Antibody Fv variants against the LTD domain of ifa-1

The binder covers a patch of loops and adjoining strands on the LTD domain of the Caenorhabditis elegans intermediate filament protein ifa-1. This surface mixes charged and polar side chains with a few small nonpolar ones.

Target sequence: SRQSFQRSAKGNVSIHEASPDGKFIVLQNTHRAKDEAIGEWKLKRRIDGKRENVYTLPRDFVLRAGKTLKIFARNQGVASPPDQLVYDAEDSFGSGNNVQTILFNKEGEERATHIQRQ

Starting Fv: VH: QVQLVQSGAEVKKPGSSVKVSCKASGYGFTDSFISWVRQAPGQGLEYLGYILSIANYVNYNDKFKGRVTITADKSTSTAYMELSSLRSEDTAVYYCARDEWSYYYPDSEVWGQGTMVTVSS VL: DVVMTQSPLSLPVTLGQPASISCRSSQSLLDSSGNTYLYWFQQRPGQSPRRLIYKVSNRDSGVPDRFSGSGSGTDFTLKISRVEAEDVGVYYCMQDLYTPPTFGQGTKLEIK

Folding the sequences together gives this model.
């Protein structure tokens, strides 16, 4: 099928990938030197305007400069901190025709988006 | 263990382009930053930009505004820097460097041997 | 761009004596996480640069303990407690908080 997506970020952490089937989300720190403290930040996945799934990053989590974090849905991968984490709530972050994946800091400010349409 | 080997010296005319290669051996090419830095004769160091190929991400020094292009070929572990519209002030030694300071501290910082690019008419 | 200013630009030193190089940035290099993104590099004659110190005061692996870094905010210092013949070269400070990374002009260390 044909898909399109749009990404944006207001700092060094981007949503590099958000799988269409909701099995994983990948965050990327694009700064070459600066680590980003993203503990307790929230990933919100909004599906067709009807449903929202929320994942909260562990307290004190640091996404090191240049590194990725892959967050699997339940049963879709194995936790291997700091590189891989698991969203234990469901087997998918959700899928649909219009899917928004949004990263919010602890203060609730939008820091990155990944918007997908089929 | 990790080495960066650059292409050989080049002599170019003003207005032309040069493309310097930087081949990495060892591990970690795709998840390392490959940075490009130049040094004019008798002068200091100046950053051109960097690439993080696992992320398909490139950052450029705005001073070079549209004249520099940084790419990588993951299958050959080779990064490239191309500088167009060459001027005499672009005469310099061009270095690539692998940069994992925040994670793979001291054993991962490596520089290539440098590539002299001379721009003369 | 953040301007990095080194002094002195030329530093003749008697073998075995201490050396000190200053670096000042045009903006604070401290971020909200408490890290300060100031680095020191050494370039021996005819060689590529080599990182000595990262984040103000941390020595890279293999760097002798006679090298030390200090400072905060906008003012930083690299010290060599006892200069050896192998220390001849040019020393650069660099900031890596703001894009693009920027270097000082360099300090040429020579044995007199």
């Amino acid at each position: 099928s044909r898909q399109s997506f749009q990404r944006s970020a207001k700092g060094n952490v981007s949503i590099h990938e958000a799988s269409p089937d909701g099995k994983f989300i990948v965050l990327q720190n694009t700064h070459r030197a600066k680590d980003e403290a993203i503990g307790e930040w929230k990933l919100k996945r909004r599906i067709d305007g009807k449903r929202e799934n929320v994942y909260t990053l562990p307290r004190d989590f640091v996404l090191r400069a240049g590194k990725t974090l892959k967050i699997f849905a339940r049963n879709q991968g194995v936790a291997s901190p700091p590189d891989q984490l698991v969203y234990d709530a469901e087997d998918s972050f959700g899928s649909g025709n219009n899917v928004q994946t949004i990263l919010f800091n602890k203060e609730g400010e939008e820091r990155a988006t990944h918007i997908q349409r089929q | 263990q990790v080495q960066l080997v650059q292409s050989g010296a080049e002599v170019k005319k003003p207005g032309s382009s040069v493309k310097v290669s930087c081949k990495a051996s060892g591990y970690g090419f795709t998840d390392s930053f490959i940075s490009w830095v130049r040094q004019a004769p008798g002068q200091g160091l100046e950053y051109l930009g960097y690439i993080l190929s696992i992320a398909n991400y490139v950052n450029y020094n705005d001073k070079f505004k549209g004249r520099v292009t940084i790419t990588a070929d993951k299958s050959t572990s080779t990064a490239y820097m191309e500088l167009s519209s060459l001027r005499s002030e672009d005469t310099a030694v061009y270095y690539c460097a692998r940069d994992e300071w925040s994670y793979y501290y001291p054993d991962s910082e490596v520089w290539g041997q440098g590539t002299m690019v001379t721009v003369s008419s | 761009d953040v301007v990095m200013t080194q002094s002195p630009l030329s530093l003749p030193v008697t073998l075995g004596q201490p050396a000190s190089i200053s670096c000042r940035s045009s903006q604070s290099l401290l971020d909200s996480s408490g890290n300060t993104y100031l680095y020191w590099f050494q370039q021996r004659p005819g060689q590529s640069p080599r990182r000595l110190i990262y984040k103000v005061s941390n020595r890279d692996s293999g760097v002798p303990d006679r090298f030390s870094g200090s400072g905060s905010g906008t003012d930083f210092t690299l010290k060599i407690s006892r200069v050896e013949a192998e220390d001849v070269g040019v020393y650069y400070c660099m900031q890596d908080l703001y894009t693009p990374p920027t270097f000082g002009q360099g300090t040429k260390l020579e044995i007199k």

Binder residues are marked VH or VL and numbered sequentially along each chain; unmarked residues belong to the target. Every structure and effect described here comes from computational prediction, not measurement. Each mutant is compared with the parent, the best design up to that point.

VL Y37E with VL D96Q gives a predicted loss. Neither the starting Fv nor this mutant can be placed reliably on the target, so contacts cannot explain it.

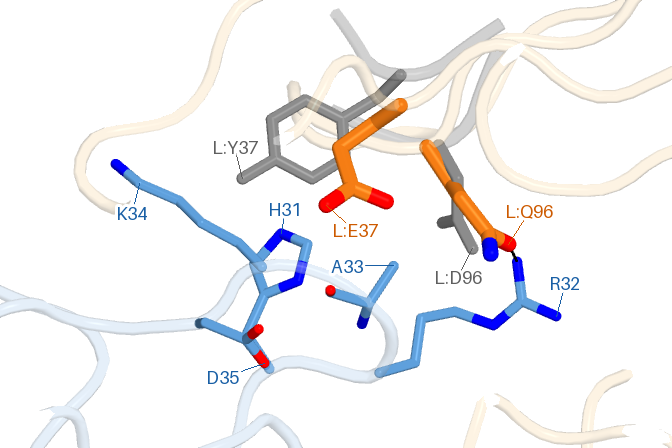
VL D96Q and VL Y37E, with old side chains gray, new ones orange and target residues H31 to D35 blue. Throughout, dashed lines are the polar contacts of just the one model drawn; the text goes by what most predictions agree on, which may be fewer bonds.

VH D31R, VH S102W and VH Y103D leave the prediction about level. The placement remains uncertain, and the parent stays.

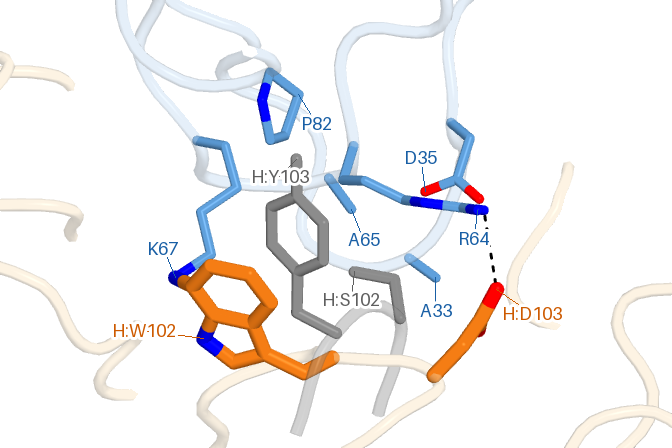
VH Y103D and VH S102W with target A33, D35, R64, K67 and P82.

Combining VH A55T, VH Y57L and VL L97S brings a predicted loss, again with no dependable interface to interpret.

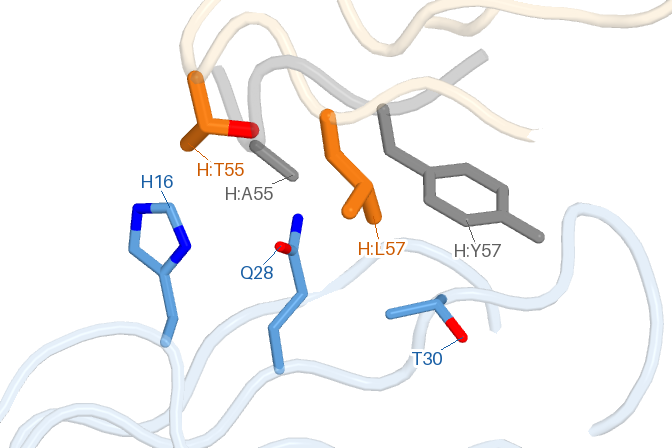
VH A55T and VH Y57L with target H16, Q28 and T30.

VH Y57L, VH W101Q and VL D96V also produce a predicted loss. Removing two aromatic rings and a charge leaves the binding mode unresolved.

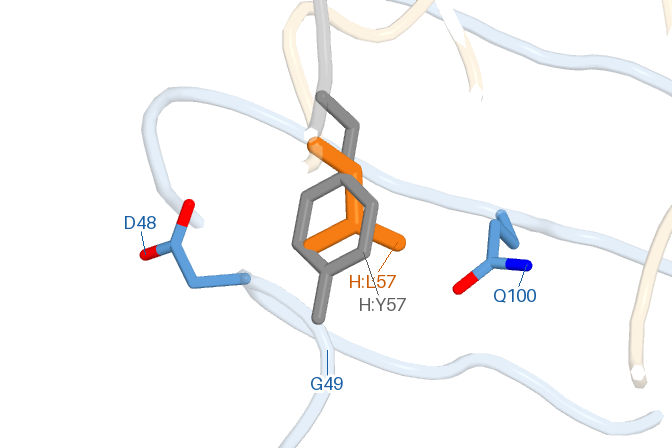
VH Y57L with target D48, G49 and Q100, the parent overlaid on the mutant's pose.

VH Y57H, VH W101K and VL P101L give a large predicted gain and form the new parent. The Fv now has a defined position: VH H57 rests on T30, VL L101 lies against R32, and VH K101 touches A65 while making a backbone hydrogen bond to K67. Flexible lysine may fit where tryptophan is too bulky, and leucine may support the arginine's long side chain, but their contributions cannot be separated.

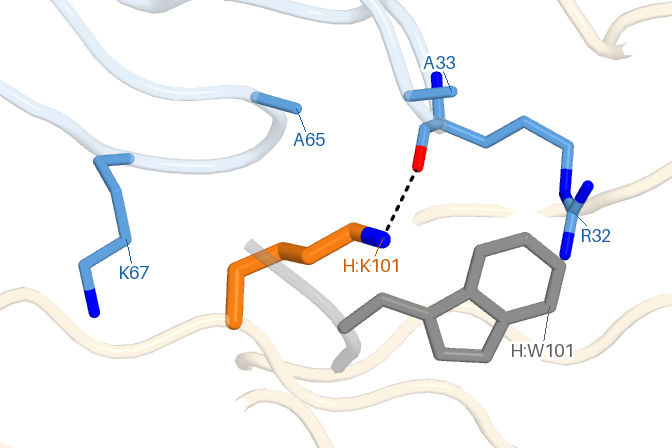
VH W101K with target R32, A33, A65 and K67, the parent overlaid on the mutant's pose.

Together, VH I54Y, VH K101Y, VH D107E and VL D96E cause a large predicted loss. In the parent, VH D107 forms a salt bridge with R64 and VL D96 with R32; the mutant has no reliable placement. Both acids keep their charge, so their extra length or the bulk of the tyrosines may be responsible.

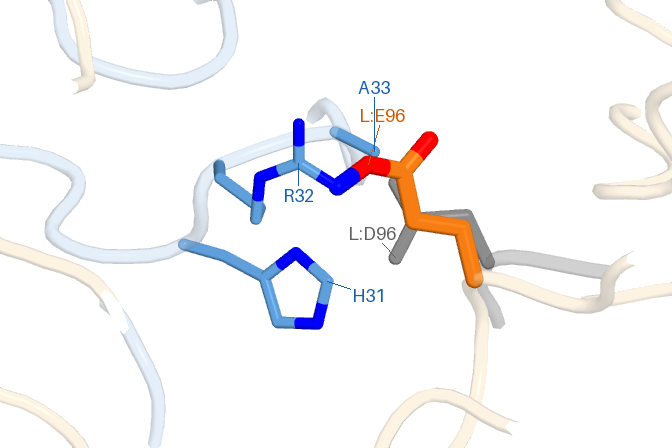
VL D96E with target H31, R32 and A33.

VH F33D, VH Y103E and VL N35K yield a predicted loss. The VH F33 ring lies across T30, H31, R32, A65 and G66, whereas aspartate offers only a salt bridge to R32. Glutamate gives up the contacts of VH Y103 with R64, K67 and P82. Although VL K35 pairs with D35, the added salt bridges seem a poor exchange for broad aromatic packing.

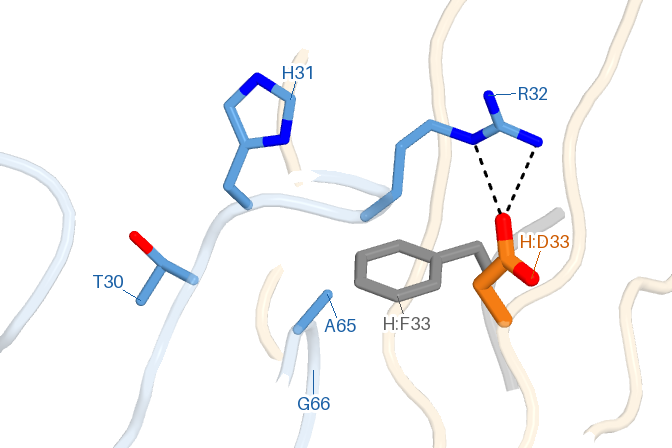
VH F33D with target T30, H31, R32, A65 and G66.

With VH H57Y, VH S102W and VH E109V, the result is a predicted loss. VH Y57 still meets T30, VH W102 keeps the backbone hydrogen bond to R64, and VH position 109 stays out of steady contact. The cost may be indirect, since VH Y103 and VH Y104 lose hydrogen bonds to the R64 backbone and D83, respectively.

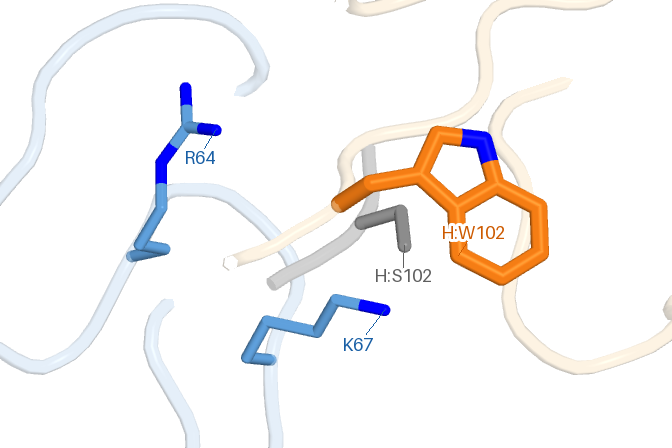
VH S102W with target R64 and K67.

VH F33Q, VH A55T, VL Y37H and VL D96Q lead to a large predicted loss. VH Q33 bonds to the R32 and A65 backbones but covers less of the target than phenylalanine, and VL Q96 reduces the R32 salt bridge to a hydrogen bond. VL L101 also leaves R32. Because VH T55 and VL H37 keep or extend their contacts, disruption around R32 is the likelier cause.

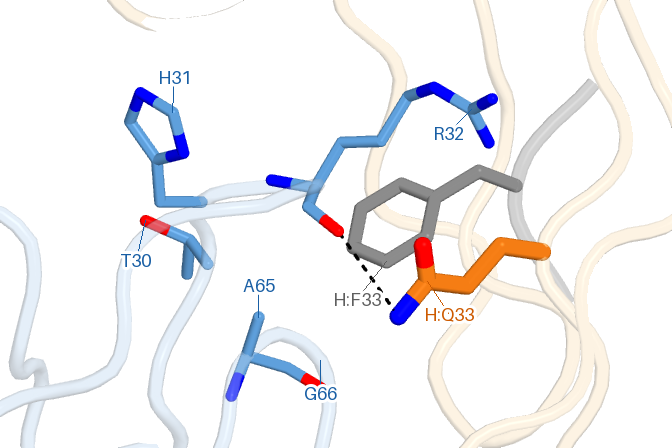
VH F33Q with target T30, H31, R32, A65 and G66.

VH I54N with VH D99E is about neutral in the prediction and is not kept. VH N54 hydrogen-bonds to Q28 and VH E99 reaches R32 for a salt bridge, but bonds to H16, R64 and D83 disappear, perhaps cancelling the benefit.

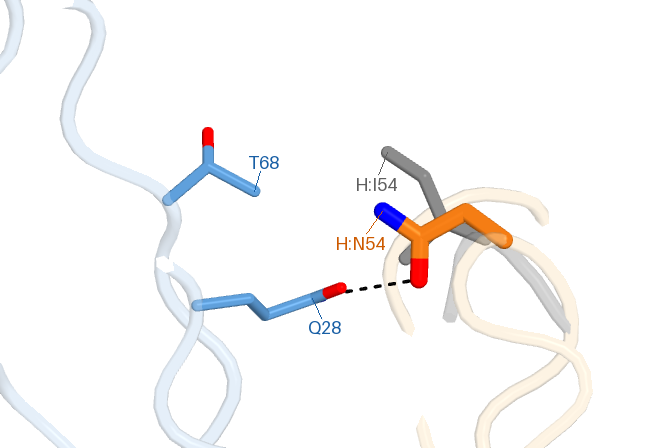
VH I54N with target Q28 and T68.

VH H57Y and VL S33L deliver a predicted gain, and both carry forward. Serine at VL 33 has no lasting contact, while leucine reaches D35, A37 and V62. VH position 57 touches T30 either way, so covering the nonpolar A37 and V62 is the more plausible source of the gain.

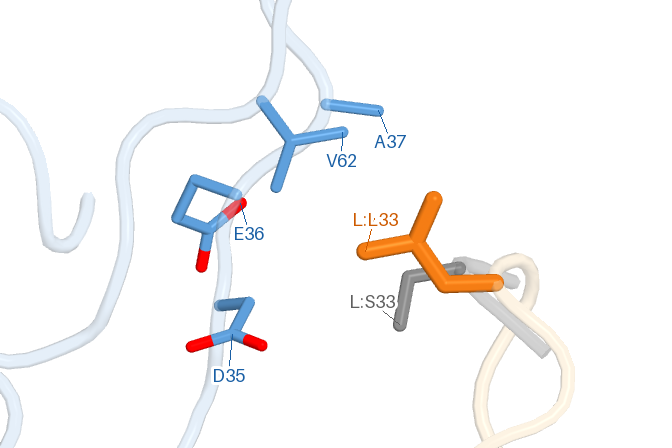
VL S33L with target D35, E36, A37 and V62.

Pairing VH D99Q with VL D96E gives a predicted loss. VH Q99 adds a hydrogen bond to R32, and VL E96 keeps the salt bridge but no longer lies against that arginine. The longer acid may fit less snugly, though VL D31 also loses its salt bridge to K34.

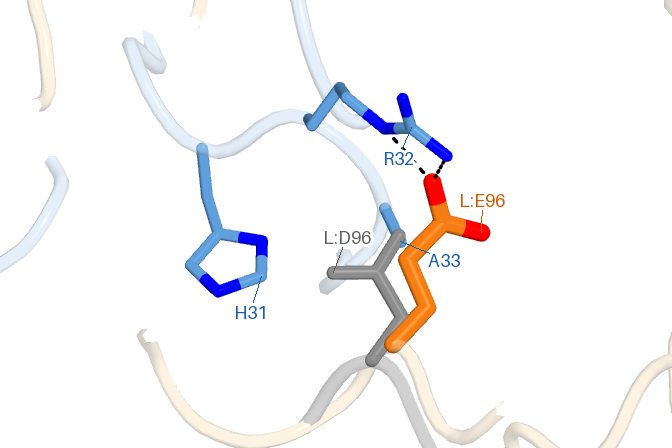
VL D96E with target H31, R32 and A33.

VH Y50L and VH Y103W come out as a predicted loss. Leucine still touches R32 but lacks the hydroxyl to bond with the T30 backbone. Tryptophan spreads onto L63 and D83, while VL L33 slips off V62 and VL Y37 loses its bond to the D35 backbone. The larger ring apparently does not make up for these changes.

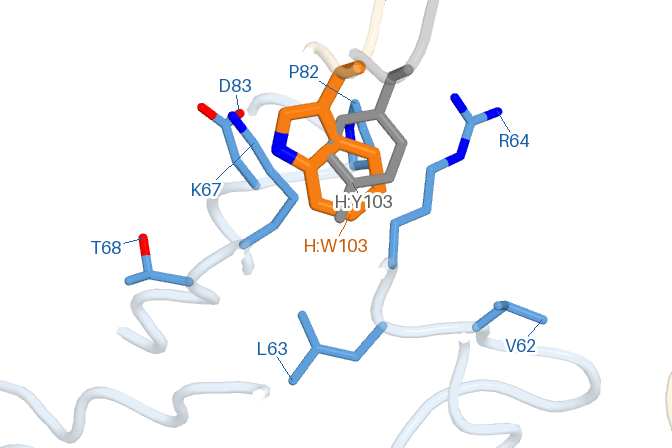
VH Y103W with target L63, R64, K67, P82 and D83.

VH S53V, VH Y57H, VL L33I and VL T99D produce a predicted gain, and this mutant becomes the parent. VL I33 keeps leucine's contacts and adds E36, while nearby VL N35 gains a hydrogen bond to D35. VH H57 stays on T30 and VL D99 only grazes H31. VH V53 makes no steady contact, but its neighbour VH L52 now meets Q28 and T30. A closer fit in either chain could account for the gain.

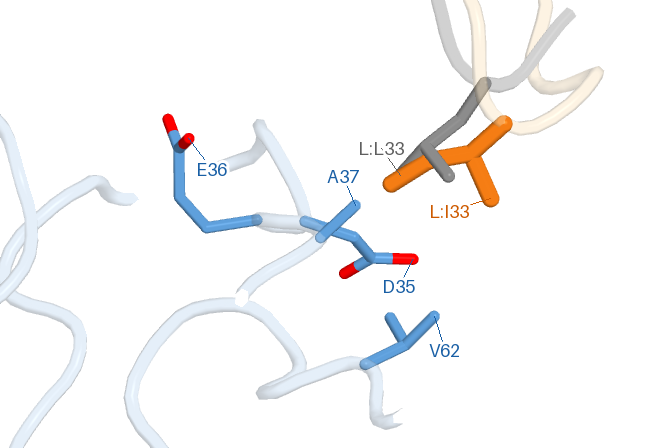
VL L33I with target D35, E36, A37 and V62.

For VH I54S, VL I33M, VL K55N and VL D96Q, the prediction is a loss. VL M33 preserves isoleucine's contacts and VH S54 bonds to Q28. However, the salt bridges from VL K55 to D35 and from VL D96 to R32 are gone, suggesting that neutral amides are poor substitutes for these charges.

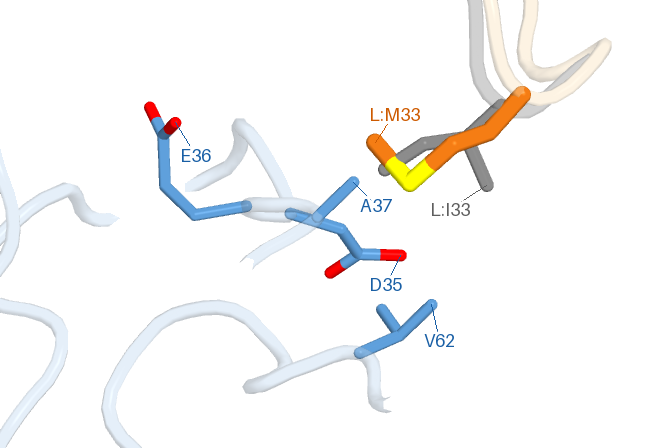
VL I33M with target D35, E36, A37 and V62.

VH Y50T with VL I33K causes a large predicted loss. Threonine drops the bond to the T30 backbone, and lysine merely brushes A37, leaving the rest of isoleucine's patch. Hydrogen bonds from VH S35 and VH K101 to R32 also vanish. A charge probably suits A37 and V62 poorly despite the acids nearby, although either substitution could dominate.

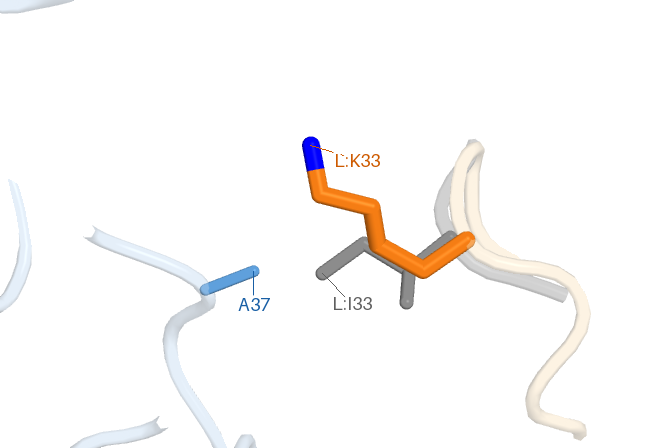
VL I33K with target A37, the parent overlaid on the mutant's pose.

VH H57Y and VH K101D result in a predicted loss. Contact with T30 persists at VH 57, but aspartate trades lysine's bond to the R32 backbone and its packing against A65 and G66 for a salt bridge with K67. The VL K55 bridge to D35 breaks too, so the charge reversal may shift the wider interface.

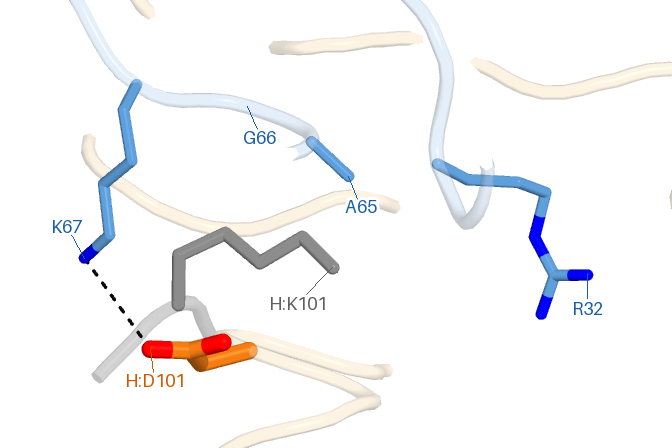
VH K101D with target R32, A65, G66 and K67.

The best design carries VH S53V, VH Y57H, VH W101K, VL S33I, VL T99D and VL P101L. It shows a large predicted gain over the start and has a confidently modelled interface.

Final Fv: VH: QVQLVQSGAEVKKPGSSVKVSCKASGYGFTDSFISWVRQAPGQGLEYLGYILVIANHVNYNDKFKGRVTITADKSTSTAYMELSSLRSEDTAVYYCARDEKSYYYPDSEVWGQGTMVTVSS VL: DVVMTQSPLSLPVTLGQPASISCRSSQSLLDSIGNTYLYWFQQRPGQSPRRLIYKVSNRDSGVPDRFSGSGSGTDFTLKISRVEAEDVGVYYCMQDLYDPLTFGQGTKLEIK

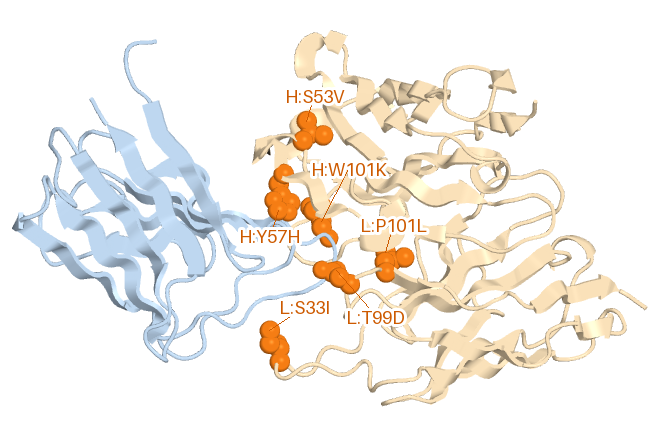
The final complex, with the target pale blue, the binder pale orange and side chains that differ from the start as orange spheres.

The predictions favor a binder that surrounds R32, using aromatic rings at VH F33 and VH Y50, a hydrogen bond from VH S35, a short acid at VL D96 and an aliphatic side chain at VL L101. VH Y50 also bonds to the backbone of T30, a residue that either histidine or tyrosine at VH 57 can touch. Lysine at VH 101 links the R32 backbone to A65 and G66, and VH Y103 covers K67, P82 and D83. Around D35, the favored arrangement is isoleucine or leucine at VL 33 over A37 and V62, a positive charge at VL K55, and hydrogen bonds from VL N35 and VL Y37.

The predictions disfavor exchanging the aromatics near R32 for smaller or polar residues, lengthening or neutralizing VL D96, placing lysine at VL 33, and putting an acid or a large ring at VH 101. A new salt bridge at the expense of existing packing tends not to pay. Every mutant combines substitutions, so each of these preferences is an inference about its position.